Biochemist: The target is a LytR/AlgR family response regulator from Cyclobacterium.

Target sequence: MIRCLIIDDEPLAQDLLQDYLNDFPDIEVLGKFNDGFEAFKGIGELKPDLIFLDIEMPKITGFELLELLENPPKVIFTTAYDTYAIKAFELQAIDYLLKPFSKDRLAQAIQRVSIDEDNGSVTQSKMSKVREDIPKEGFLKRVVVKTGNKIEVLNASNIASFSADGDYVKINSDGKSYLKLGTMAYYEKMLDPQAFIRIHRSHLVNISTISKIEPYQKENYLIFLKDGAQLPVSKKGMVKLKKALRI

Starting minibinder sequence: PSKERVLRILEEQKRAAGPDQARFLQRLMDFLRQFDDPSEVLFIAFVATQFLKKQARAGRPLDDPRAARAFFSRQLDEDLARRLQEALGIAFQ

A model of the two together, with the target as the first chain:
């Protein structure tokens, strides 16, 4: 018995998926949610094995919701837009269903839930078959974090820096620090390279928040942020930074 | 998921929509009345409203014959796709 949730802000999408799932005796729909805040709470309370997750929802997106989950259930994304396929692949979703999808396509996705225990390569192999010349989505404009029981949405333009902290990334925004499970490589890839520069293997900074750059010992540099923070700059990072600042 | 529920959802979407989208949705509701199978009504409604959403987001016209044919023919057989496009006022080529 696979216990699942349907998370989608469109009533017709929820109804269609429920209608299809009625023909799958091994699937139990525990609930339906139409926004990511309620879905986050519902996932914690109901502890599903699987979620059908719409990417474009109001308030927070399906991707942002997934990023908040420390131990996410298995995920099948649903969306009207084929531009998210690469990102869904990078997040190791079970499958990626382009709306409108057929019952046969849903059956294939459900079958992959049963065999997903192998490894992430099954998901990658499936995504590679769907991968086409799909334009990459624009840069990340928001970062969703949790502080205790609260969800906060940070505008990328207001973030001063990202710093490595073990398995976490420390995010400094508006004078506050947040910890989020993730990698520096992810944020470097997903943020606008004209706004955020990887200055060090451990630091990614918003160039608009830099107040000055000073030499520090032989061949090294420090940057100073407007909030007073000091961050080391690697040799490669300095090359990137000079290019971005046109100096 | 009854036929009446599907039509009620479409009616609510129409009332919240601008003129072009409202006309599209009215034509869709009129077309759906000929079908008796609730699952078929639901599927056609879902396919049509996903096209509407895609065109609206892209700022593209709702009556684009090539876009409609490409979208509907992926999900519907050719006869149903043609009949839907004609009902929506979109030329079928």
């Amino acid at each position: 018995m696979i216990r699942c949730l349907i998370i989608d802000d469109e009533p017709l999408a929820q109804d269609l998926l429920q209608d299809y799932l009625n023909d799958f005796p091994d699937i139990e729909v525990l609930g339906k949610f139409n926004d990511g805040f309620e879905a986050f709470k519902g996932i914690g309370e109901l502890k599903p094995d699987l979620i059908f997750l719409d990417i474009e929802m109001p308030k927070i997106t399906g991707f942002e919701l997934l990023e908040l989950l420390e131990n996410p259930p298995k995920v099948i994304f649903t969306t009207a837009y084929d531009t998210y396929a690469i990102k869904a692949f990078e997040l190791q979703a079970i499958d990626y269903l382009l709306k409108p999808f057929s019952k046969d396509r849903l059956a294939q996705a459900i079958q992959r839930v049963s065999i997903d225990e192998d490894n992430g390569s099954v998901t990658q192999s499936k995504m590679s078959k769907v991968r086409e010349d799909i334009p990459k989505e624009g840069f990340l404009k928001r970062v969703v974090v949790k502080t205790g029981n609260k969800i906060e949405v940070l505008n990328a333009s207001n973030i001063a820096s990202f710093s490595a902290d073990g398995d976490y990334v420390k995010i400094n925004s508006d004078g506050k620090s947040y910890l989020k499970l993730g990698t520096m490589a992810y944020y470097e890839k997903m943020l606008d390279p004209q706004a955020f520069i990887r200055i060090h293997r451990s630091h990614l900074v918003n160039i608009s928040t830099i107040s000055k750059i000073e030499p520090y010992q032989k061949e090294n540099y420090l940057i100073f942020l407007k909030d007073g923070a000091q961050l080391p700059v690697s040799k490669k990072g300095m090359v990137k930074l000079k290019k971005a600042l046109r100096i | 998921p009854s036929k009446e529920r599907v039509l009620r959802i479409l009616e609510e979407q129409k009332r919240a929509a601008g003129p072009d989208q409202a006309r599209f949705l009215q034509r869709l509701m009129d077309f759906l009345r000929q079908f008796d199978d609730p699952s078929e009504v639901l599927f056609i409604a879902f396919v049509a409203t996903q096209f509407l959403k895609k065109q609206a987001r892209a700022g593209r016209p709702l009556d684009d014959p090539r876009a409609a044919r490409a979208f509907f023919s992926r999900q519907l057989d050719e006869d149903l796709a043609r009949r839907l496009q004609e009902a929506l006022g979109i030329a079928f080529q």

Structural biologist: Every structure and binding effect we discuss is computed, not measured.

Biochemist: Should the binder mutant Val6Phe/Arg57Leu count as a downgrade from the starting design, our first reference?

Structural biologist: Yes, a predicted downgrade. In the reference, Val6 rests against target Leu12, while Arg57 forms a salt bridge with target Glu56 and touches target Tyr81. Leucine cannot keep that bridge, but the mutant has no reliable placement, so its contacts are unknown.

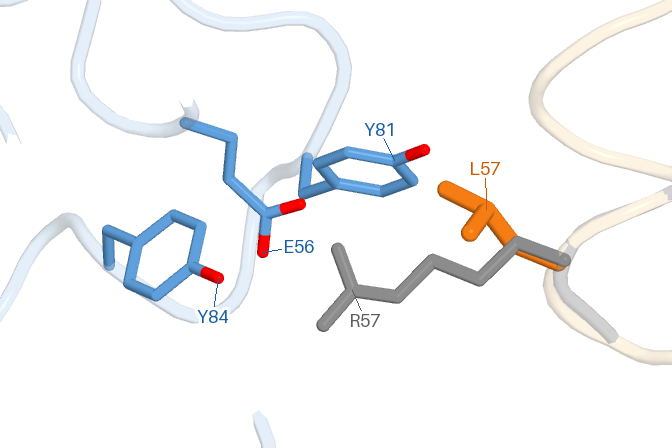
Arg57Leu overlaid on the reference pose, with the old side chain gray, the new one orange, and target Glu56, Tyr81 and Tyr84 blue. In every panel, a dashed line is a polar contact in that particular model; only those that persist from model to model count as bonds in the text.

Biochemist: Give me a call on Phe46Ile/Arg57His/Gln75Asn: keep, cut, or indifferent?

Structural biologist: Keep; predicted binding improves, making this the reference. Ile46 retains target Leu12, Leu16 and Pro100 but loses Ala13 and Lys99. His57 keeps target Tyr81 without the salt bridge. Hydrogen bonds from position 75 to target Pro100's backbone and from Ser39 to target Asp19 disappear. These losses don't explain the gain.

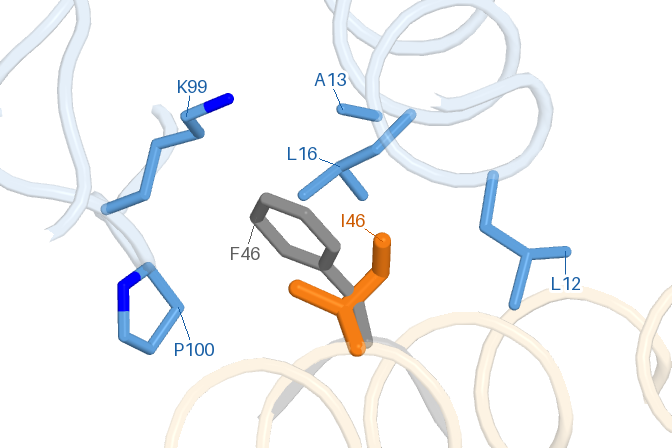
Phe46Ile beside target Leu12, Ala13, Leu16, Lys99 and Pro100.

Biochemist: Is the binder worse than the reference after Val6Gln/His57Phe?

Structural biologist: Yes, it is predicted to bind far worse. Val6 and His57 touch target Leu12 and Tyr81, respectively, but the mutant cannot be placed with confidence. Polar glutamine may suit that leucine poorly, though either swap could be responsible.

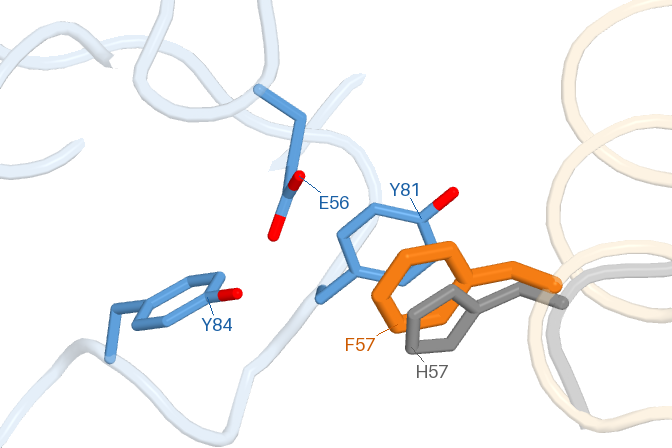
His57Phe overlaid on the reference pose, near target Glu56, Tyr81 and Tyr84.

Biochemist: Could Lys53Met/Asn75Leu weaken the interaction?

Structural biologist: Yes, it is expected to weaken it greatly. Lys53 pairs with target Glu10, and Asn75 lies against target Pro100. Neutral methionine cannot form that salt bridge, a plausible cost, although the mutant's pose is uncertain.

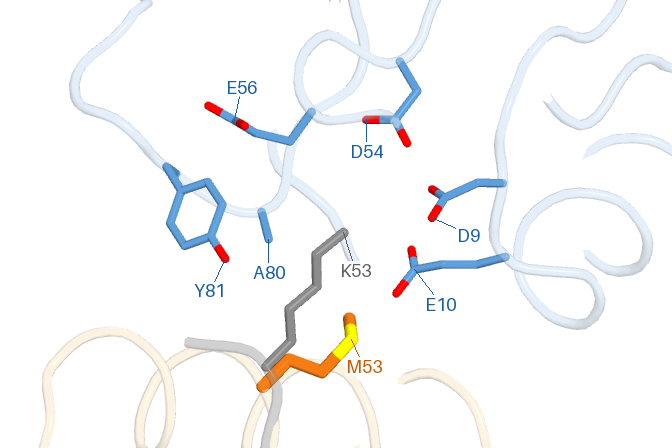
Lys53Met near target Asp9, Glu10, Asp54, Glu56 and Tyr81.

Biochemist: Would you consider Ser39His/Ile46Trp a downgrade?

Structural biologist: No, a large predicted upgrade, and our new reference. Both swaps sit in the binder's third helix. Ser39 only grazes target Asp19, whereas His39 hydrogen-bonds to it. Trp46 keeps target Leu12, Leu16 and Pro100 and adds Ala13, Lys99 and Phe101. Its broad ring probably fills this largely hydrophobic patch, but neither swap can take sole credit.

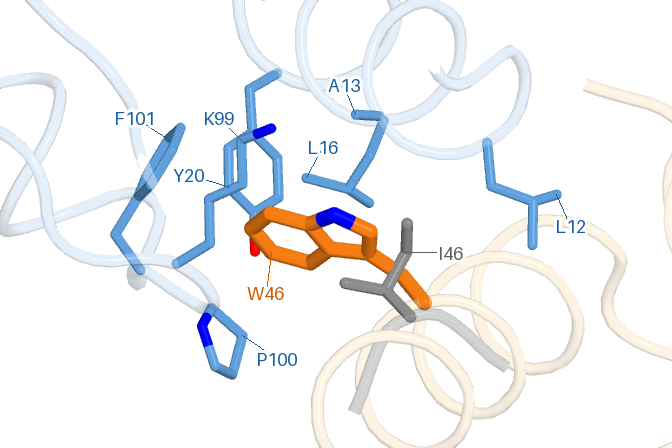
Ile46Trp among target Leu12, Ala13, Leu16, Lys99, Pro100 and Phe101.

Biochemist: Keep, cut, or indifferent on Leu10Val/Lys53Ala?

Structural biologist: Cut; modelled binding worsens sharply. Binder position 10 skims target Leu12 either way. Ala53 loses the salt bridge to target Glu10 and scarcely reaches target Tyr81, making the missing lysine the likelier cause.

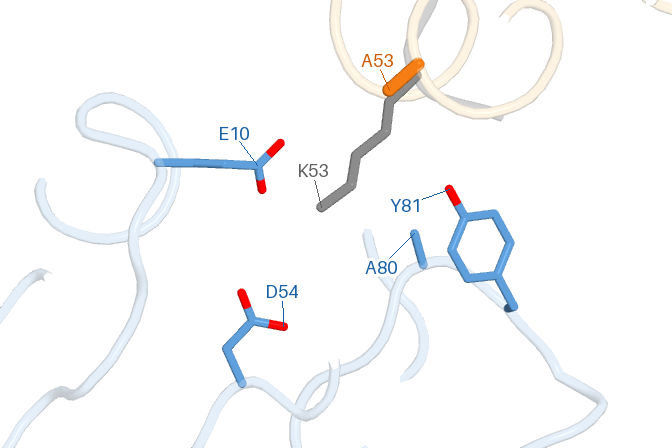
Lys53Ala near target Glu10, Asp54, Ala80 and Tyr81.

Biochemist: Does Trp46Met/Val47Pro make a worse binder than the reference?

Structural biologist: Yes, far worse in the prediction, with no dependable pose. Methionine lacks the ring that spans target Leu12 to Phe101. Proline, replacing a valine against target Pro100, may also disrupt the third helix because it cannot donate a backbone hydrogen bond.

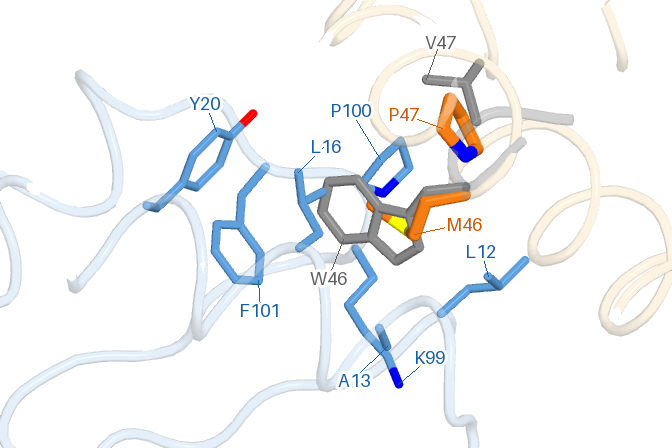
Trp46Met/Val47Pro beside target Leu12, Leu16, Pro100 and Phe101.

Biochemist: Might Pro1Ile/His57Gln loosen the interaction?

Structural biologist: Yes, the predicted weakening is large. Ile1 preserves the contact with target Asp19, and Gln57 even adds a hydrogen bond to target Tyr81. Binder Leu42 loses target Asp19, but the contacts don't account for such a drop.

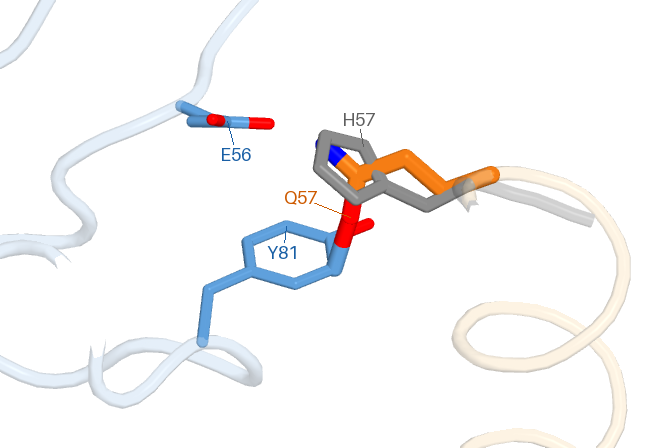
His57Gln beside target Glu56 and Tyr81.

Biochemist: Is Leu42Phe/Phe43Trp/Gln50Ser a step down?

Structural biologist: Yes, a steep one, as computed. Phe42 trades target Asp19 for Leu12, and Trp43 reaches target Pro100 and Phe101. The shorter Ser50 loses the hydrogen bond to target Glu10, and His39 loses its own to target Asp19. Those losses may outweigh Lys53's new salt bridges with target Asp9 and Asp54.

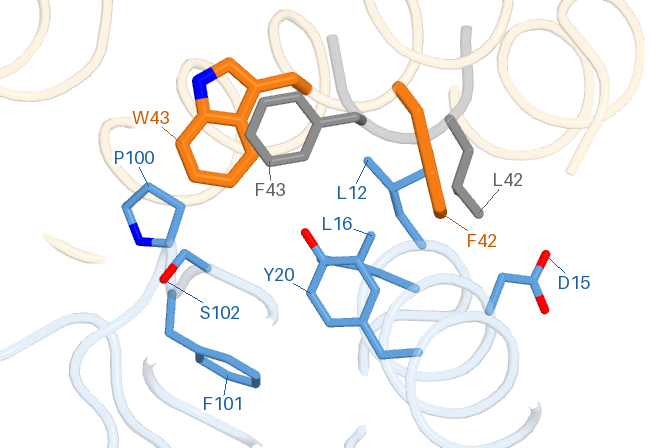
Leu42Phe/Phe43Trp near target Leu12, Asp15, Leu16, Pro100 and Phe101.

Biochemist: What is your call on Val6Thr/Phe35Val?

Structural biologist: Keep; predicted binding improves, and this becomes the reference. Thr6, in the first helix, touches target Leu12 more lightly than valine does. Binder position 35 lies in a loop, without persistent target contact before or after. The contacts leave this gain unexplained.

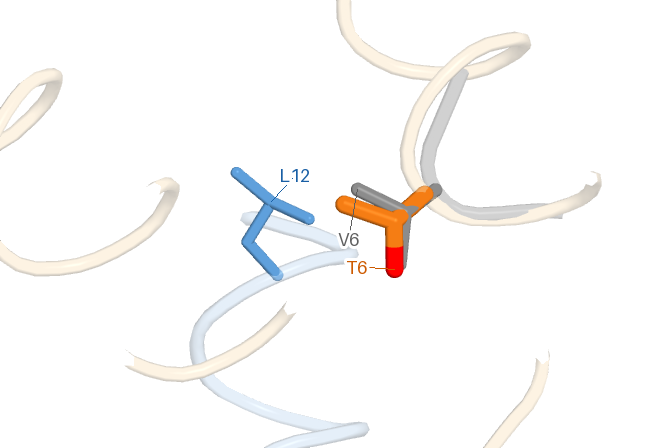
Val6Thr beside target Leu12.

Biochemist: Is the binder any worse after Ile9Met/Phe43Thr/Phe71Thr?

Structural biologist: No, it is predicted to bind about the same, so the reference stays. Met9 still meets target Pro11 and Leu12, and Thr71 still meets target Pro100. Thr43 mostly withdraws from target Leu16, while binder Lys54 gains a hydrogen bond to target Lys99's backbone. Gains and losses may cancel.

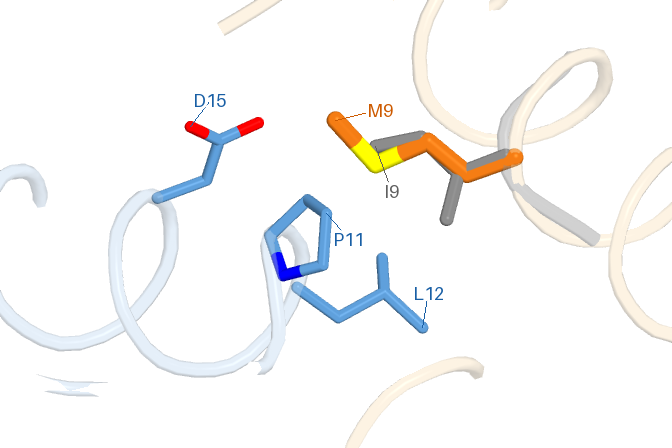
Ile9Met beside target Pro11, Leu12 and Asp15.

Biochemist: Could Leu42Asn/Ala45Ile weaken binding?

Structural biologist: Yes, severely, according to the prediction. Asn42 keeps target Leu16 but loses Asp15. Ile45 settles against target Leu12, while Trp46 loses target Leu12 and Ala13, suggesting that the swaps disturb the tryptophan's seating.

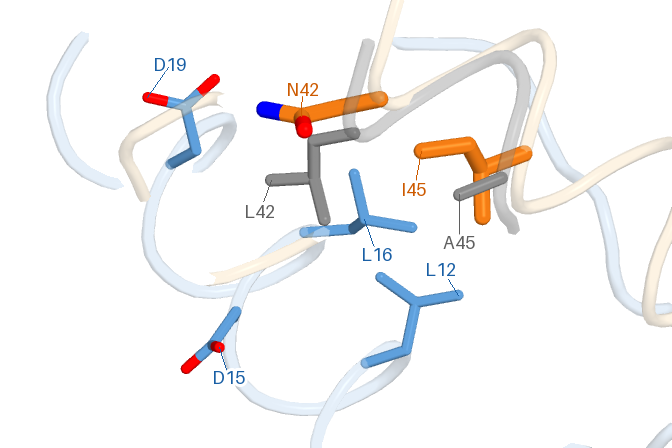
Leu42Asn/Ala45Ile near target Leu12, Asp15, Leu16 and Asp19.

Biochemist: Should Leu42Asn/Gln50Glu be considered a downgrade?

Structural biologist: Yes, a large predicted downgrade. Gln50 hydrogen-bonds to target Glu10, whereas Glu50 brings a negative charge beside it, probably causing repulsion. Asn42 may contribute too, and Trp46 again loses target Leu12.

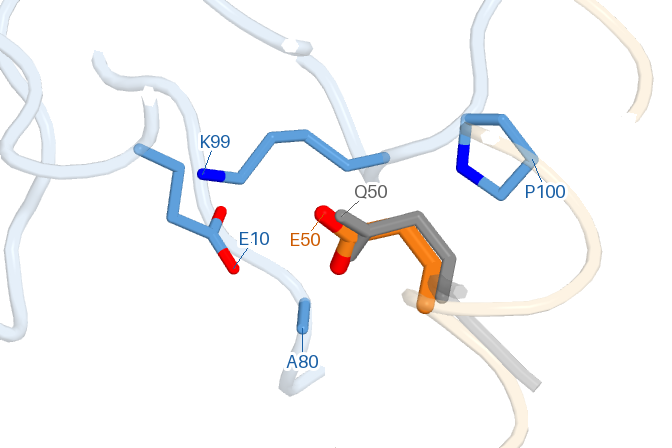
Gln50Glu near target Glu10, Ala80, Lys99 and Pro100.

Biochemist: And Leu42Ala/Gln50Trp: keep, cut, or indifferent?

Structural biologist: Cut; computed binding is much poorer. Trp50 retains a hydrogen bond to target Glu10 but exchanges target Pro100 for Ala80, while Lys53 loses target Ala80 and Tyr81, perhaps through crowding. Little Ala42 hardly reaches target Leu16, and Trp46 parts from target Leu12.

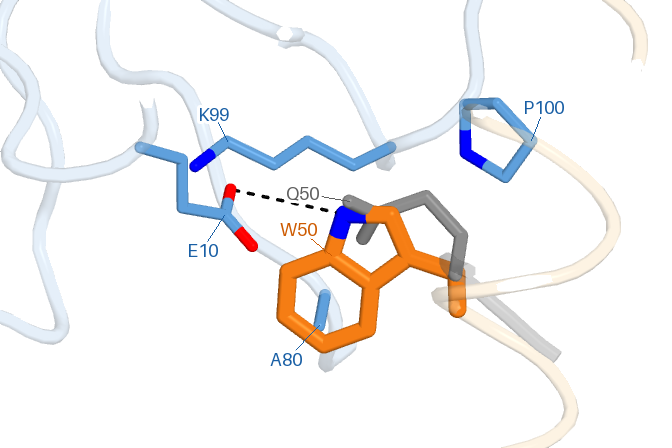
Gln50Trp near target Glu10, Ala80, Lys99 and Pro100.

Biochemist: Does Pro1Val/Phe43Met/Ala45Val bind worse than the reference?

Structural biologist: Yes, far worse, as modelled. Binder position 1 shifts from target Asp19 to Asp15, and Met43 only brushes target Leu16. Val45 engages target Leu12 as Trp46 loses it. That echoes Ile45, hinting that branched side chains here compete with the tryptophan.

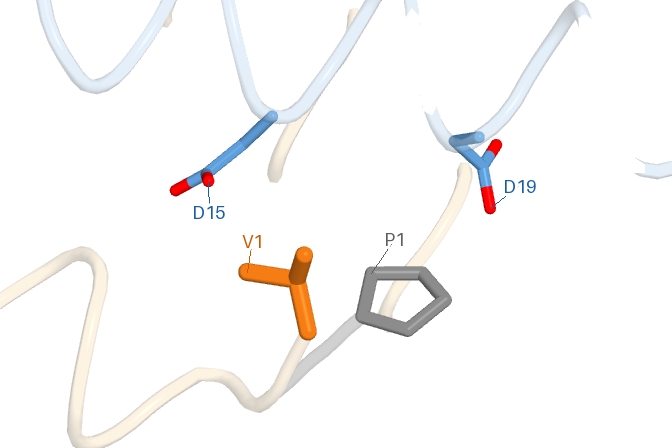
Pro1Val beside target Asp15 and Asp19.

Biochemist: Could Arg5Met/Val47Phe weaken the hold on the target?

Structural biologist: Yes, a major weakening is expected. Arg5, in the first helix, forms a salt bridge with target Asp15; Met5 makes no lasting contact. Phe47 maintains contact with target Pro100, though Asn75 loses it. The missing charge pair is a plausible cause.

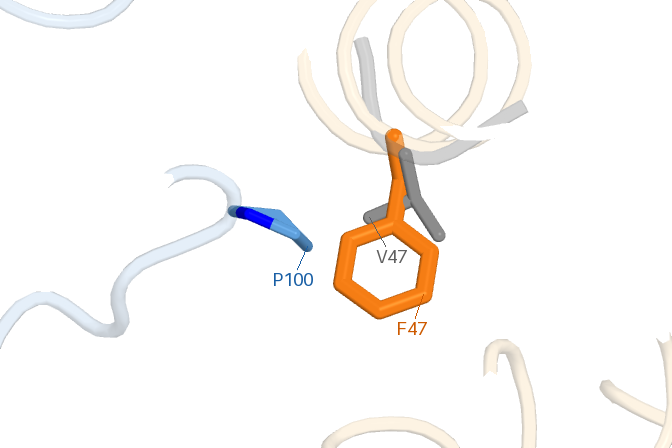
Val47Phe beside target Pro100.

Biochemist: Would Arg5His/Lys53Val/His57Phe be a downgrade?

Structural biologist: Yes, predicted binding falls a long way. His5 offers target Asp15 a hydrogen bond in place of a salt bridge, and Val53 gives up the bridge to target Glu10. Phe57 still touches target Tyr81, so I suspect the lost positive charges.

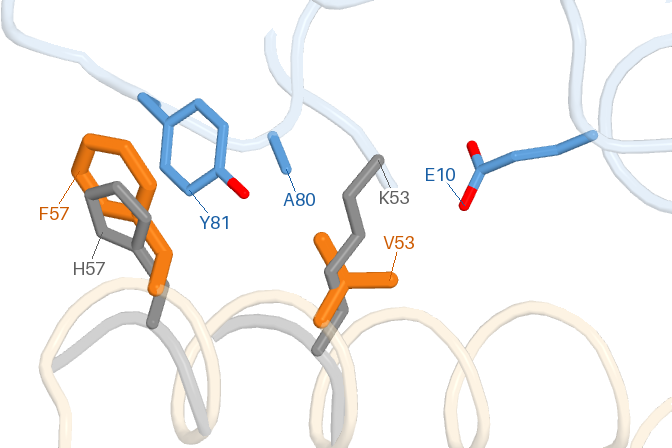
Lys53Val/His57Phe near target Glu10, Ala80 and Tyr81.

Biochemist: Your call on Thr6Asn/Leu42Met?

Structural biologist: Cut; predicted binding worsens. Asn6 makes fuller contact with target Leu12. Met42 keeps target Asp15 and Leu16 and adds Asp19, which binder Pro1 loses. These shifts offer no clear explanation.

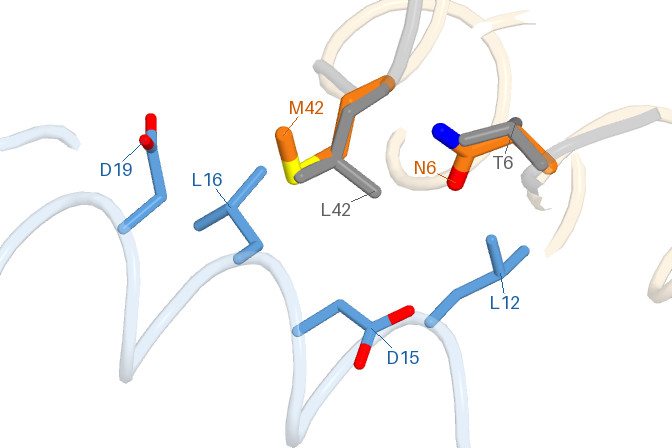
Thr6Asn/Leu42Met near target Leu12, Asp15, Leu16 and Asp19.

Biochemist: Which design comes out best overall?

Structural biologist: The one carrying Val6Thr/Phe35Val/Ser39His/Phe46Trp/Arg57His/Gln75Asn. It is predicted to bind far better than the start, with a confidently modelled interface.

Final sequence: PSKERTLRILEEQKRAAGPDQARFLQRLMDFLRQVDDPHEVLFIAWVATQFLKKQAHAGRPLDDPRAARAFFSRNLDEDLARRLQEALGIAFQ

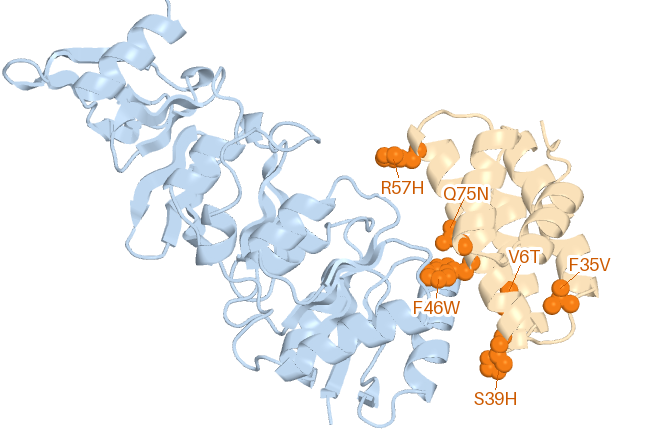
The final complex, with the target pale blue, the binder pale orange, and side chains that differ from the start as orange spheres.

Biochemist: So what does this target want from a binder?

Structural biologist: The predictions favor a hydrophobic center flanked by polar partners, mostly on the binder's third helix. Trp46 spans the patch formed by target Leu12, Ala13, Leu16, Lys99, Pro100 and Phe101, supported by the binder's aliphatic Leu42 and Val47. Around it, positive Arg5 and Lys53 pair with target Asp15 and Glu10, His39 and Gln50 hydrogen-bond to target Asp19 and Glu10, and His57 lies against target Tyr81. Binder positions 9, 43 and 71 appear more tolerant.

The predictions argue against removing those positive charges, replacing Leu42 or Gln50, adding branched bulk at 45, or putting proline in that helix. Because the swaps come in groups, each preference is an inference. Extra contacts alone are a poor guide: the favored designs keep the tryptophan seated and the surrounding polar pairs intact.